# Side-chain changes in an antibody Fv directed at the toxin RelE

An arginine projecting from a helix marks the site considered here on the addiction module toxin RelE from Burkholderiales. The helix ends in small alanine and glycine residues and is flanked by loops and the N-terminus. All structures and binding outcomes below are computed by a model that rates predicted interfaces, and none is measured.

Target sequence: MAEPVYVVEGFRRWMRRQVLRDIDLCRAVAEMAGGLIDADLGSGLLKKRVARSGAGKSGGYRVLVANRRGGAWFFIDGFAKSSRANVSEKQLRLRRMAAMRLTAMTGGERQSALLEGELKEVDCDAKTEVRSN

Starting Fv: VH: EVQLQESGPSLVKPSQTLSLTCSVTGDSITSGFWSWIRKFPGNKLEYMGYIDFNGDTDYHPSLKSRISITRDTSKNQYYLQLNSVTTEDTATYYCASRGQLVWGAGTTVTVSS VL: DIVLTQSPATLSVTPGDSVSLSCRASQSVSFGLHWYQQKSHESPRLLIKYADTLDSGIPSRFSGSGSGTDFTLSINSVETEDFGMYFCQQAYIFPSTFGGGTKLEIK

A model of the two together, with the target as the first chain:
Amino acid sequence: MAEPVYVVEGFRRWMRRQVLRDIDLCRAVAEMAGGLIDADLGSGLLKKRVARSGAGKSGGYRVLVANRRGGAWFFIDGFAKSSRANVSEKQLRLRRMAAMRLTAMTGGERQSALLEGELKEVDCDAKTEVRSN
Amino acid sequence: EVQLQESGPSLVKPSQTLSLTCSVTGDSITSGFWSWIRKFPGNKLEYMGYIDFNGDTDYHPSLKSRISITRDTSKNQYYLQLNSVTTEDTATYYCASRGQLVWGAGTTVTVSS
Amino acid sequence: DIVLTQSPATLSVTPGDSVSLSCRASQSVSFGLHWYQQKSHESPRLLIKYADTLDSGIPSRFSGSGSGTDFTLSINSVETEDFGMYFCQQAYIFPSTFGGGTKLEIK
């Protein structure tokens, strides 16, 4: 079974201001699941470049994603590709703590987080045309 | 550009341990995921397992009791050990970069008395 | 394990023909499907990665499409060097698995 893909509230808010689509996240997950990541930041926190159709590498984004092997995927943070590559050690620790909490959630805890709006599920098994396309 | 090359014996007797080496150039094995794949007579391919950038492994369930994948980061090499081989383990063995999808040339291993 | 079913098993064509090869997964593998060519006594050669992305150095007559469970490799105007075996691989759900192959042979 393919593992679920989620976006956290903050990522979803950031994403609305971008030309980033759910299918771009699904492709990024397929790449990471196949072993293609840009950096392992520890504690289940991964860094991944995300390109969008027609933008090329220079027009893409970088995302922070939480995952442990065999578990769900959580998009936590995103920023423009031109953003500095390094985050402060304090910021990195906060993201690692979030990644540890998210990847440790049970199915019931994820259901509660979905109902409360902390998480939103991304459907990577369907190809639905949306207006933002 | 990453390149991979397999080395080891071409003949192994039943019940012995098959040991192969993958030498990697053009990239560090502490970056990415590094795989072993084999092709049986008759062209059937089997993904045996991988070692990741942390040194953690994951193995095909059918091989879990007798496979070991390890590495030596100072030599930029990773290794396959397959214990208690039988004639069913006769195959061409490939090492491969999992994420970059680059394969070695392959080495044929025959298990025979 | 995810079963990949390739069809047809053998495809006999004349150079210049256009062909399509099918790979079907027993459950969704999203975009995590790759296509390889393998000729006798050679290692697999990556053609298409992540369902539809042409690998560097591969002729543009090759293309891939699909996602989820149904995938197609297309070759426009087959050339004599294209004859050989073609395999699909899913690398989305561990353990990675391979299709049984399609042999492309001269008619």
């Amino acid at each position: 079974m393919a593992e679920p893909v989620y976006v956290v509230e903050g990522f979803r808010r950031w994403m609305r201001r971008q030309v980033l689509r759910d299918i771009d996240l699904c492709r990024a997950v397929a790449e990471m699941a196949g072993g293609l990541i840009d950096a392992d930041l520890g504690s289940g926190l991964l860094k991944k470049r995300v390109a969008r159709s027609g933008a090329g590498k220079s027009g893409g984004y970088r995302v922070l994603v939480a995952n442990r092997r065999g578990g769900a995927w959580f998009f936590i943070d995103g920023f423009a590709k031109s953003s500095r590559a390094n985050v402060s050690e304090k910021q990195l620790r906060l993201r690692r703590m979030a990644a540890m909490r998210l990847t440790a959630m049970t199915g019931g805890e994820r259901q509660s987080a979905l109902l409360e709006g902390e998480l939103k599920e991304v459907d990577c098994d369907a190809k639905t045309e949306v207006r933002s396309n | 550009e990453v390149q991979l090359q397999e080395s080891g014996p071409s003949l192994v007797k039943p019940s012995q341990t098959l040991s192969l080496t993958c030498s990697v150039t053009g990239d560090s094995i502490t970056s990415g995921f590094w795989s072993w794949i084999r092709k049986f007579p008759g062209n059937k391919l089997e993904y045996m397992g991988y070692i990741d950038f942390n040194g953690d492994t994951d193995y095909h369930p059918s091989l879990k009791s007798r496979i070991s994948i390890t590495r030596d980061t100072s030599k930029n090499q990773y290794y396959l050990q397959l214990n208690s081989v039988t004639t069913e383990d006769t195959a061409t063995y490939y090492c491969a970069s999992r994420g970059q999808l680059v394969w070695g040339a392959g080495t044929t291993v025959t298990v025979s008395s | 394990d995810i079963v990949l079913t390739q069809s047809p098993a053998t495809l006999s064509v004349t150079p210049g023909d256009s062909v399509s090869l099918s790979c079907r997964a027993s459950q969704s593998v999203s975009f995590g499907l790759h296509w390889y060519q393998q000729k006798s006594h050679e290692s697999p050669r990556l053609l298409i990665k992540y369902a539809d992305t042409l690998d560097s150095g591969i002729p543009s007559r090759f293309s891939g499409s699909g996602s989820g469970t149904d995938f197609t490799l297309s070759i426009n105007s087959v050339e004599t060097e294209d004859f050989g075996m073609y395999f699909c691989q899913q690398a989305y759900i561990f353990p990675s698995t391979f299709g049984g192959g399609t042999k492309l042979e001269i008619k």

Binder residues are labelled HC (heavy chain) or LC (light chain), and unlabelled residues belong to the target. Numbering runs sequentially along each chain and follows no antibody scheme. Each mutant is made from, and compared with, the best design so far, called the incumbent.

(1) LC Tyr50Lys replaces a CDR-L2 ring that lies against Glu31 on the helix. The mutant is far inferior by the score and is discarded. The model cannot place it reliably. Although lysine could in principle pair with the glutamate, the broad face of the ring seems to matter more than a complementary charge.

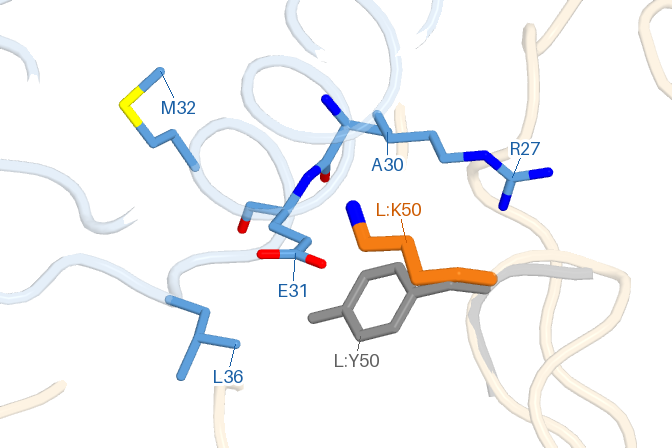
LC Tyr50Lys is overlaid on the incumbent's pose near Arg27, Ala30, Glu31 and Leu36, with the old side chain gray, the new one orange and target residues blue. In every panel, a dashed line is a polar contact in that particular model; the description keeps to bonds found in a majority of the models.

(2) HC Tyr50Asp removes a CDR-H2 ring that rests on the loop residue Arg69. The calculation disfavors the change, and the starting design stands. The aspartate only grazes Arg69, and the backbone of HC Thr57 loses its hydrogen bond to that arginine. The acid is probably too short to replace the packing with a salt bridge.

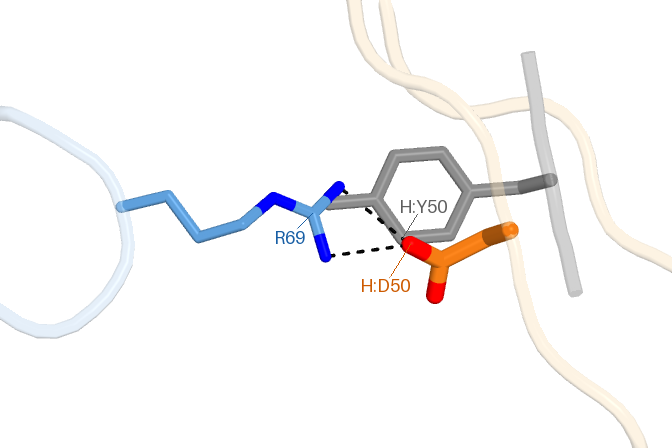
HC Tyr50Asp is shown with target Arg69.

(3) HC Phe53Ile + HC Thr57Ala alters two CDR-H2 residues, the first packed against Asp40 and the second hydrogen-bonded through its backbone to Arg69. This mutant is predicted to bind better and becomes the incumbent. The isoleucine still meets Asp40, while the alanine hardly reaches Arg69. Elsewhere, LC Gln27 gains contact with Met1, and LC Tyr50 with Ala30. A small resettling of the Fv may underlie the gain, which cannot be assigned to either change alone.

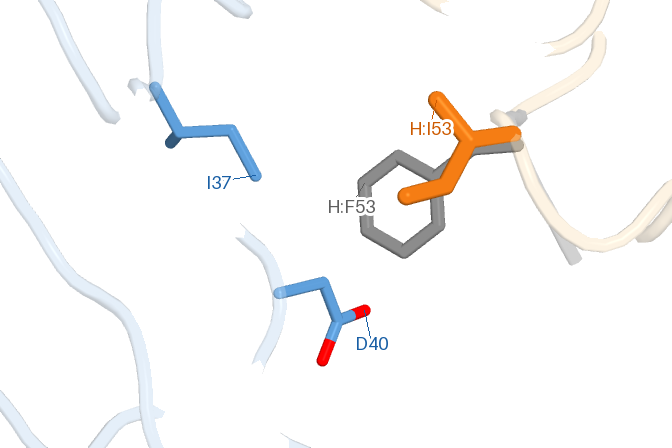
HC Phe53Ile is shown with target Ile37 and Asp40.

(4) LC Tyr50Lys is made in the new background, where the ring covers both Ala30 and Glu31. It is strongly disfavored by the calculation and is dropped. Again no dependable complex emerges, which supports the inference that a flexible, charged chain is a poor substitute for a ring on this part of the helix.

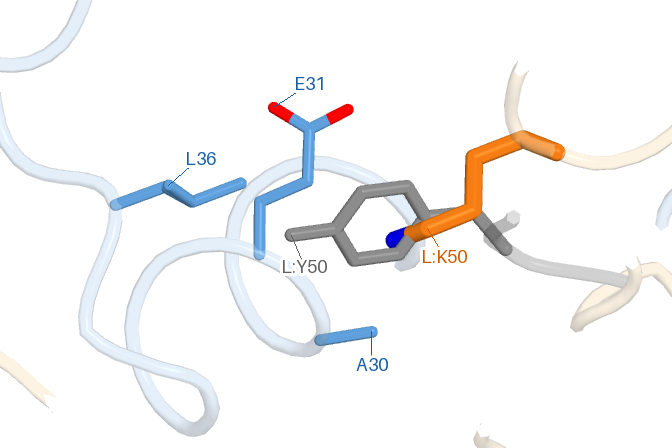
LC Tyr50Lys appears beside target Ala30, Glu31 and Leu36.

(5) HC Asp56Leu + HC Arg98Glu changes an aspartate at the fringe of Arg69 and a CDR-H3 arginine that hydrogen-bonds to the Ala33 backbone and lies against Gly34. Predicted binding is much worse, so neither change is kept. The model finds no reliable binding mode. Exposed carbonyls at a helix's C-terminal end should suit arginine and repel glutamate, although the leucine may share the responsibility.

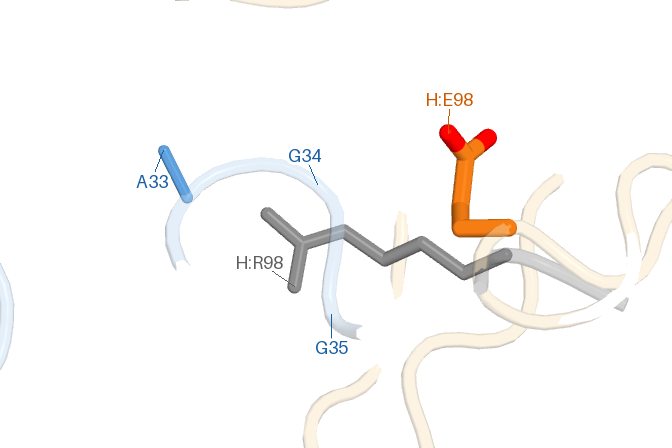
HC Arg98Glu is drawn with target Ala33, Gly34 and Gly35.

(6) LC Phe31Gly deletes a CDR-L1 side chain that spans Ile23, Cys26 and Arg27. By the score, the incumbent remains far superior. The mutant's placement is uncertain, plausibly because glycine both gives up a nonpolar patch on the helix and loosens the binder's loop.

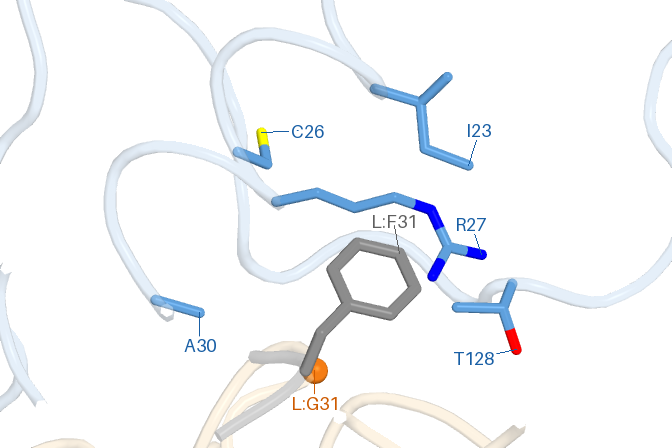
LC Phe31Gly is overlaid on the incumbent's pose near target Ile23, Cys26, Arg27 and Ala30.

(7) LC Asp52Met replaces the CDR-L2 acid that forms a salt bridge with Arg27. The mutant is predicted to bind worse and is set aside. Methionine only brushes the arginine, and the contacts of HC Phe33 with Ile37 and of LC Gln27 with Met1 disappear. Loss of the charge pair is the likeliest cause.

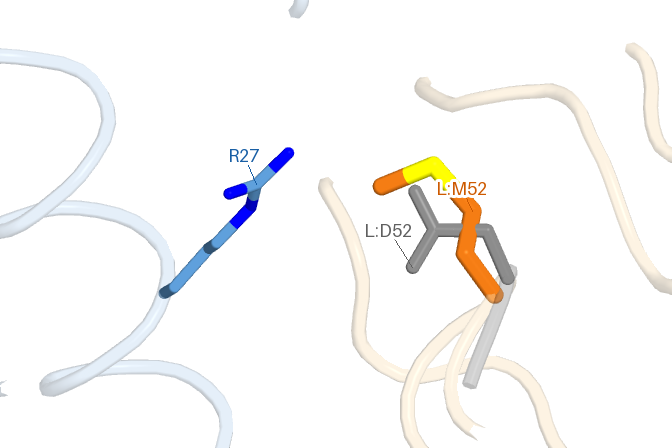
LC Asp52Met is shown with target Arg27.

(8) LC Ala91Thr enlarges a CDR-L3 residue in marginal contact with Ala33 and Gly34. The calculation favors this change, which is carried forward. Threonine touches the same residues just as lightly, so the contacts do not explain the gain.

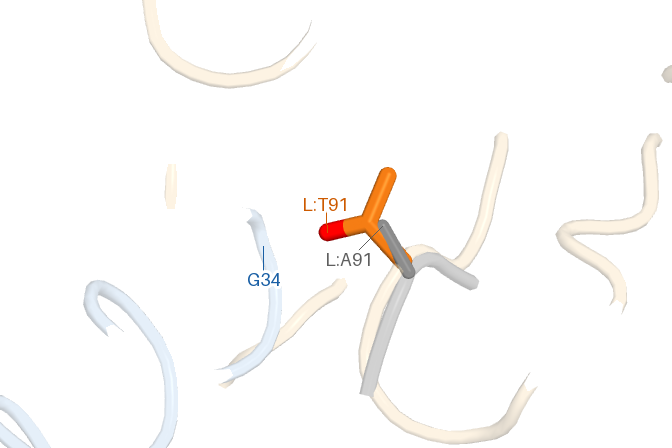
LC Ala91Thr appears beside target Gly34.

(9) LC Gly32Asn adds a side chain where CDR-L1 just reaches Ala30. The result is far inferior by the score, and glycine is retained. No trustworthy pose is obtained. There may be too little room for asparagine beside the helix, or the loop may need a backbone shape that glycine permits.

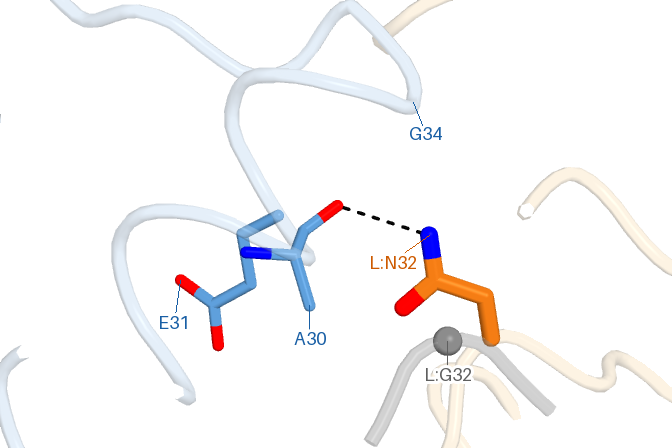
LC Gly32Asn is drawn with target Ala30, Glu31 and Gly34.

(10) LC Thr91Arg substitutes a long, charged residue for the threonine that skims Ala33 and Gly34. This mutant is predicted to bind far worse and is not adopted. Its binding mode is unresolved. Since alanine and threonine are both accommodated, arginine probably overfills a tight space or buries an unpaired charge.

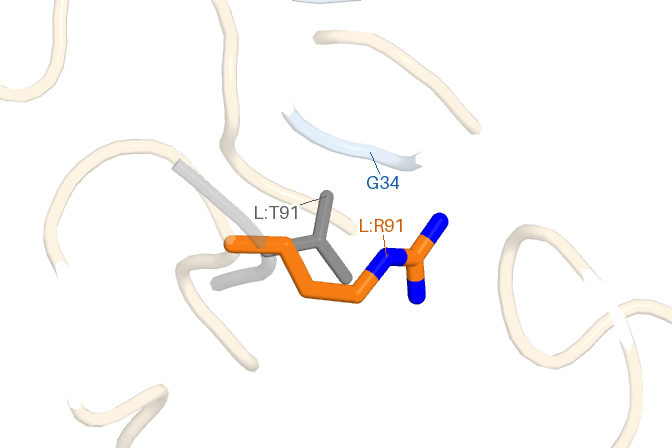
LC Thr91Arg is shown with target Gly34.

(11) HC Tyr50Asp + LC Phe31Ile replaces two rings, the first now only grazing Arg69 and the second covering Ile23, Cys26 and Arg27. The pair is heavily disfavored by the calculation, leaving the incumbent in place. The aspartate has no consistent partner, and the isoleucine keeps only Arg27. LC Tyr50 gains packing and LC Thr53 a hydrogen bond with Arg27, while LC Ile93 loses Ala2. Reduced coverage of the helix probably contributes, but the HC change was unfavorable alone in mutant 2, so the cost may be shared.

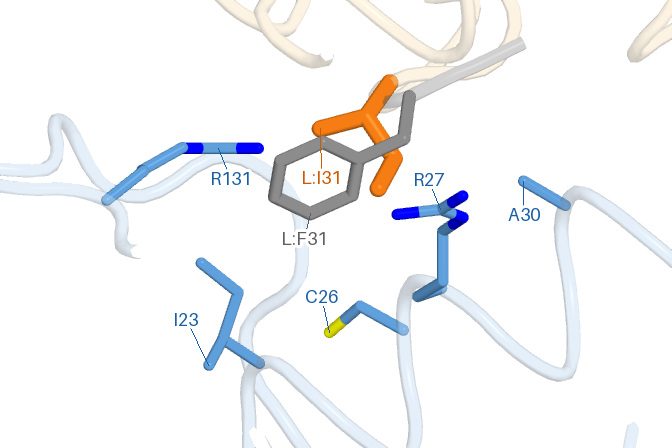
LC Phe31Ile appears among target Ile23, Cys26, Arg27, Ala30 and Arg131.

(12) LC Asp52Phe puts a ring in place of the salt-bridge partner of Arg27. The mutant is inferior by the score, and aspartate stays. Phenylalanine lies against Arg27 and Arg131, and LC Thr53 gains a hydrogen bond to Arg27, while LC Gln27 loses one to the Met1 backbone. Together with mutant 7, this suggests that nonpolar contact does not repay the loss of the negative charge.

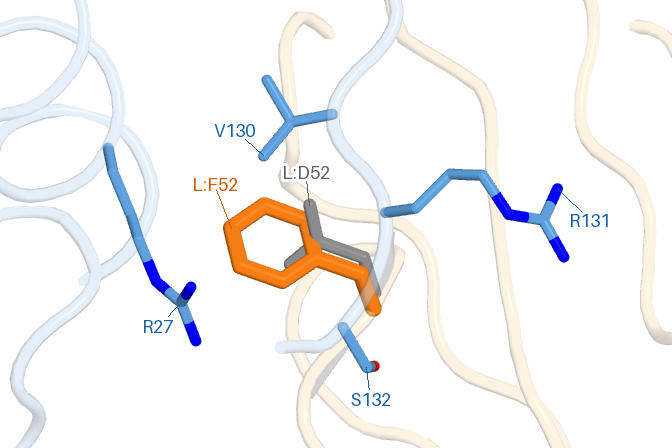
LC Asp52Phe is drawn with target Arg27, Val130, Arg131 and Ser132.

(13) HC Phe33Gln exchanges a CDR-H1 ring resting on Gly35 for an amide. The mutant is superior by the score and takes over as the incumbent. Glutamine preserves the packing and adds a hydrogen bond to the Gly35 backbone, and HC Arg98 now also contacts Gly35. Glycine leaves its main chain exposed, which likely rewards a partner able to bond to it.

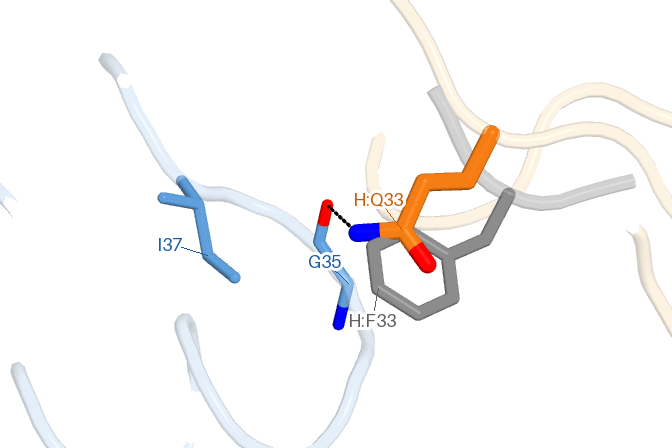
HC Phe33Gln is shown with target Gly35 and Ile37.

(14) LC Tyr92Arg replaces a CDR-L3 ring nestled among Ala2, Val29, Ala30 and Ala33. Predicted binding is essentially unchanged, and tyrosine is kept. Arginine retains Ala2 and Ala30 and engages Glu3 through a salt bridge and a hydrogen bond to its backbone, while LC Ser28 gains packing against Asp125. The new polar contacts appear to offset the lost nonpolar ones.

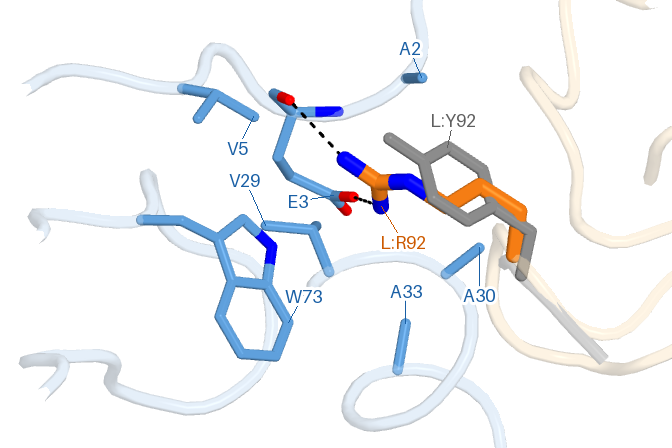
LC Tyr92Arg appears among target Ala2, Glu3, Val29, Ala30 and Ala33.

(15) HC Ile53Phe restores the starting residue where isoleucine no longer makes a consistent target contact. The calculation rates the two about equally, so the incumbent holds. The ring reaches Ile37 and Asp40, but LC Tyr92 loses Val29, and these effects may cancel. In this background, at least, isoleucine has no clear advantage.

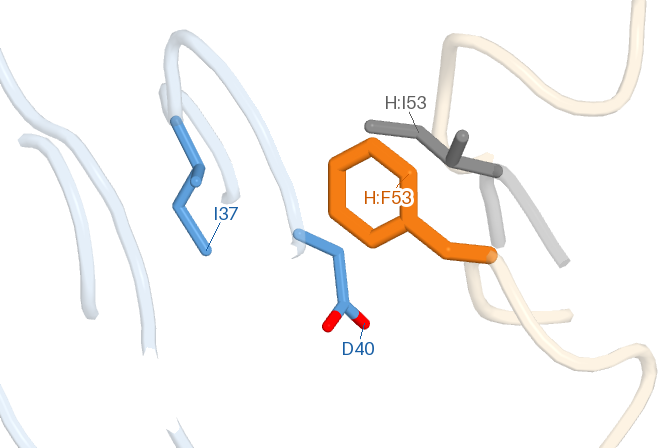
HC Ile53Phe is drawn with target Ile37 and Asp40.

(16) HC Arg98Leu places a nonpolar side chain where arginine bonds to the Ala33 backbone and lies along Gly34 and Gly35. The mutant is predicted to bind much worse and is rejected. Leucine still covers both glycines, and HC Ile53 regains Asp40, but the bond to Ala33 is gone, as is that from HC Gln33 to Gly35. Consistent with mutant 5, this position seems to need a positively charged hydrogen-bond donor as well as packing.

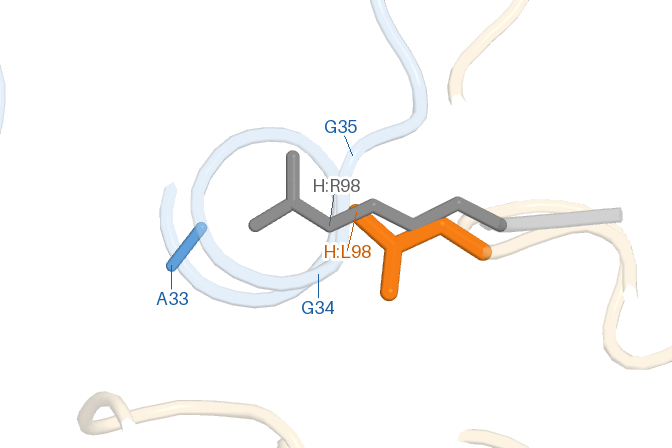
HC Arg98Leu is shown with target Ala33, Gly34 and Gly35.

(17) HC Ile53Phe + LC Thr53Gln changes two residues that lack stable target contacts. The mutant is about level with the incumbent by the score and does not replace it. Phenylalanine again meets Ile37 and Asp40, and glutamine hydrogen-bonds to Glu31. These added contacts bring no evident benefit, perhaps because they merely replace interactions with water.

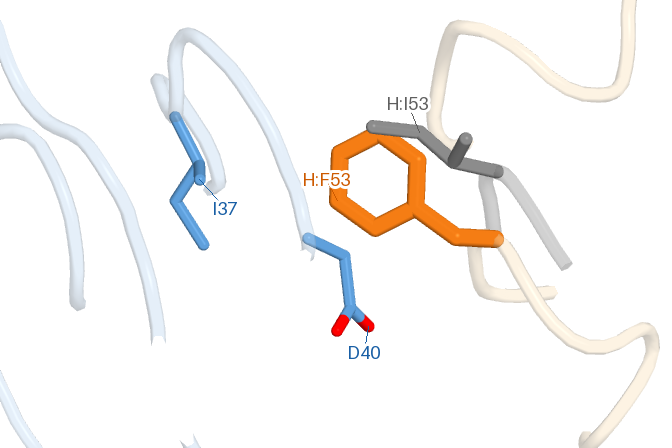
HC Ile53Phe, from the double mutant, appears beside target Ile37 and Asp40.

The best design overall is mutant 13, which carries HC Phe33Gln + HC Phe53Ile + HC Thr57Ala + LC Ala91Thr. It is predicted to bind far better than the starting Fv, and its interface is modelled with confidence.

Final Fv: VH: EVQLQESGPSLVKPSQTLSLTCSVTGDSITSGQWSWIRKFPGNKLEYMGYIDINGDADYHPSLKSRISITRDTSKNQYYLQLNSVTTEDTATYYCASRGQLVWGAGTTVTVSS VL: DIVLTQSPATLSVTPGDSVSLSCRASQSVSFGLHWYQQKSHESPRLLIKYADTLDSGIPSRFSGSGSGTDFTLSINSVETEDFGMYFCQQTYIFPSTFGGGTKLEIK

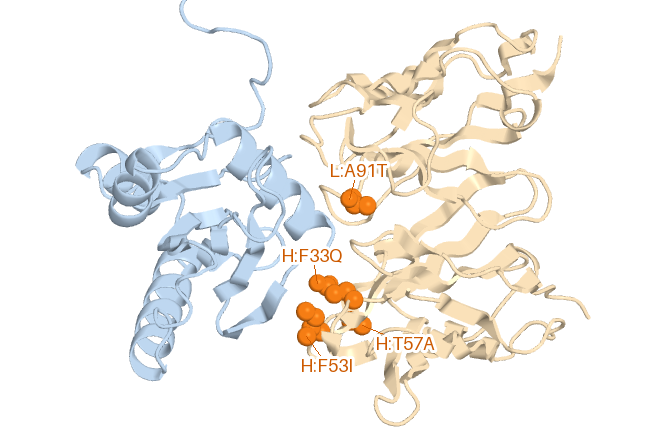
The whole final complex is shown with the target pale blue, the binder pale orange and the side chains that differ from the start as orange spheres.

The predictions favor a binder that lays aromatic rings along the target helix and offers hydrogen bonds to the backbone at its end. LC Phe31 covers Ile23, Cys26 and Arg27, LC Tyr50 covers Ala30 and Glu31, and the acid of LC Asp52 pairs with Arg27. At the helix end, the calculation prefers HC Arg98 bonded to Ala33 and HC Gln33 bonded to Gly35. Small residues suit the positions close to the helix, namely LC Gly32 and LC Thr91, the latter preferred to alanine. Beyond it, Arg69 is met by HC Tyr50, which is favored over aspartate, and by salt bridges from HC Asp52 and HC Asp58, whose contributions are untested.

There is latitude at LC 92, which accepts tyrosine or arginine, and at HC 53, which accepts isoleucine or phenylalanine. The predictions argue against removing the rings at LC 31 and LC 50, making LC 52 nonpolar, giving up the arginine at HC 98, or crowding LC 32 and LC 91. Neither a nearby opposite charge nor an extra contact is enough by itself to improve predicted binding.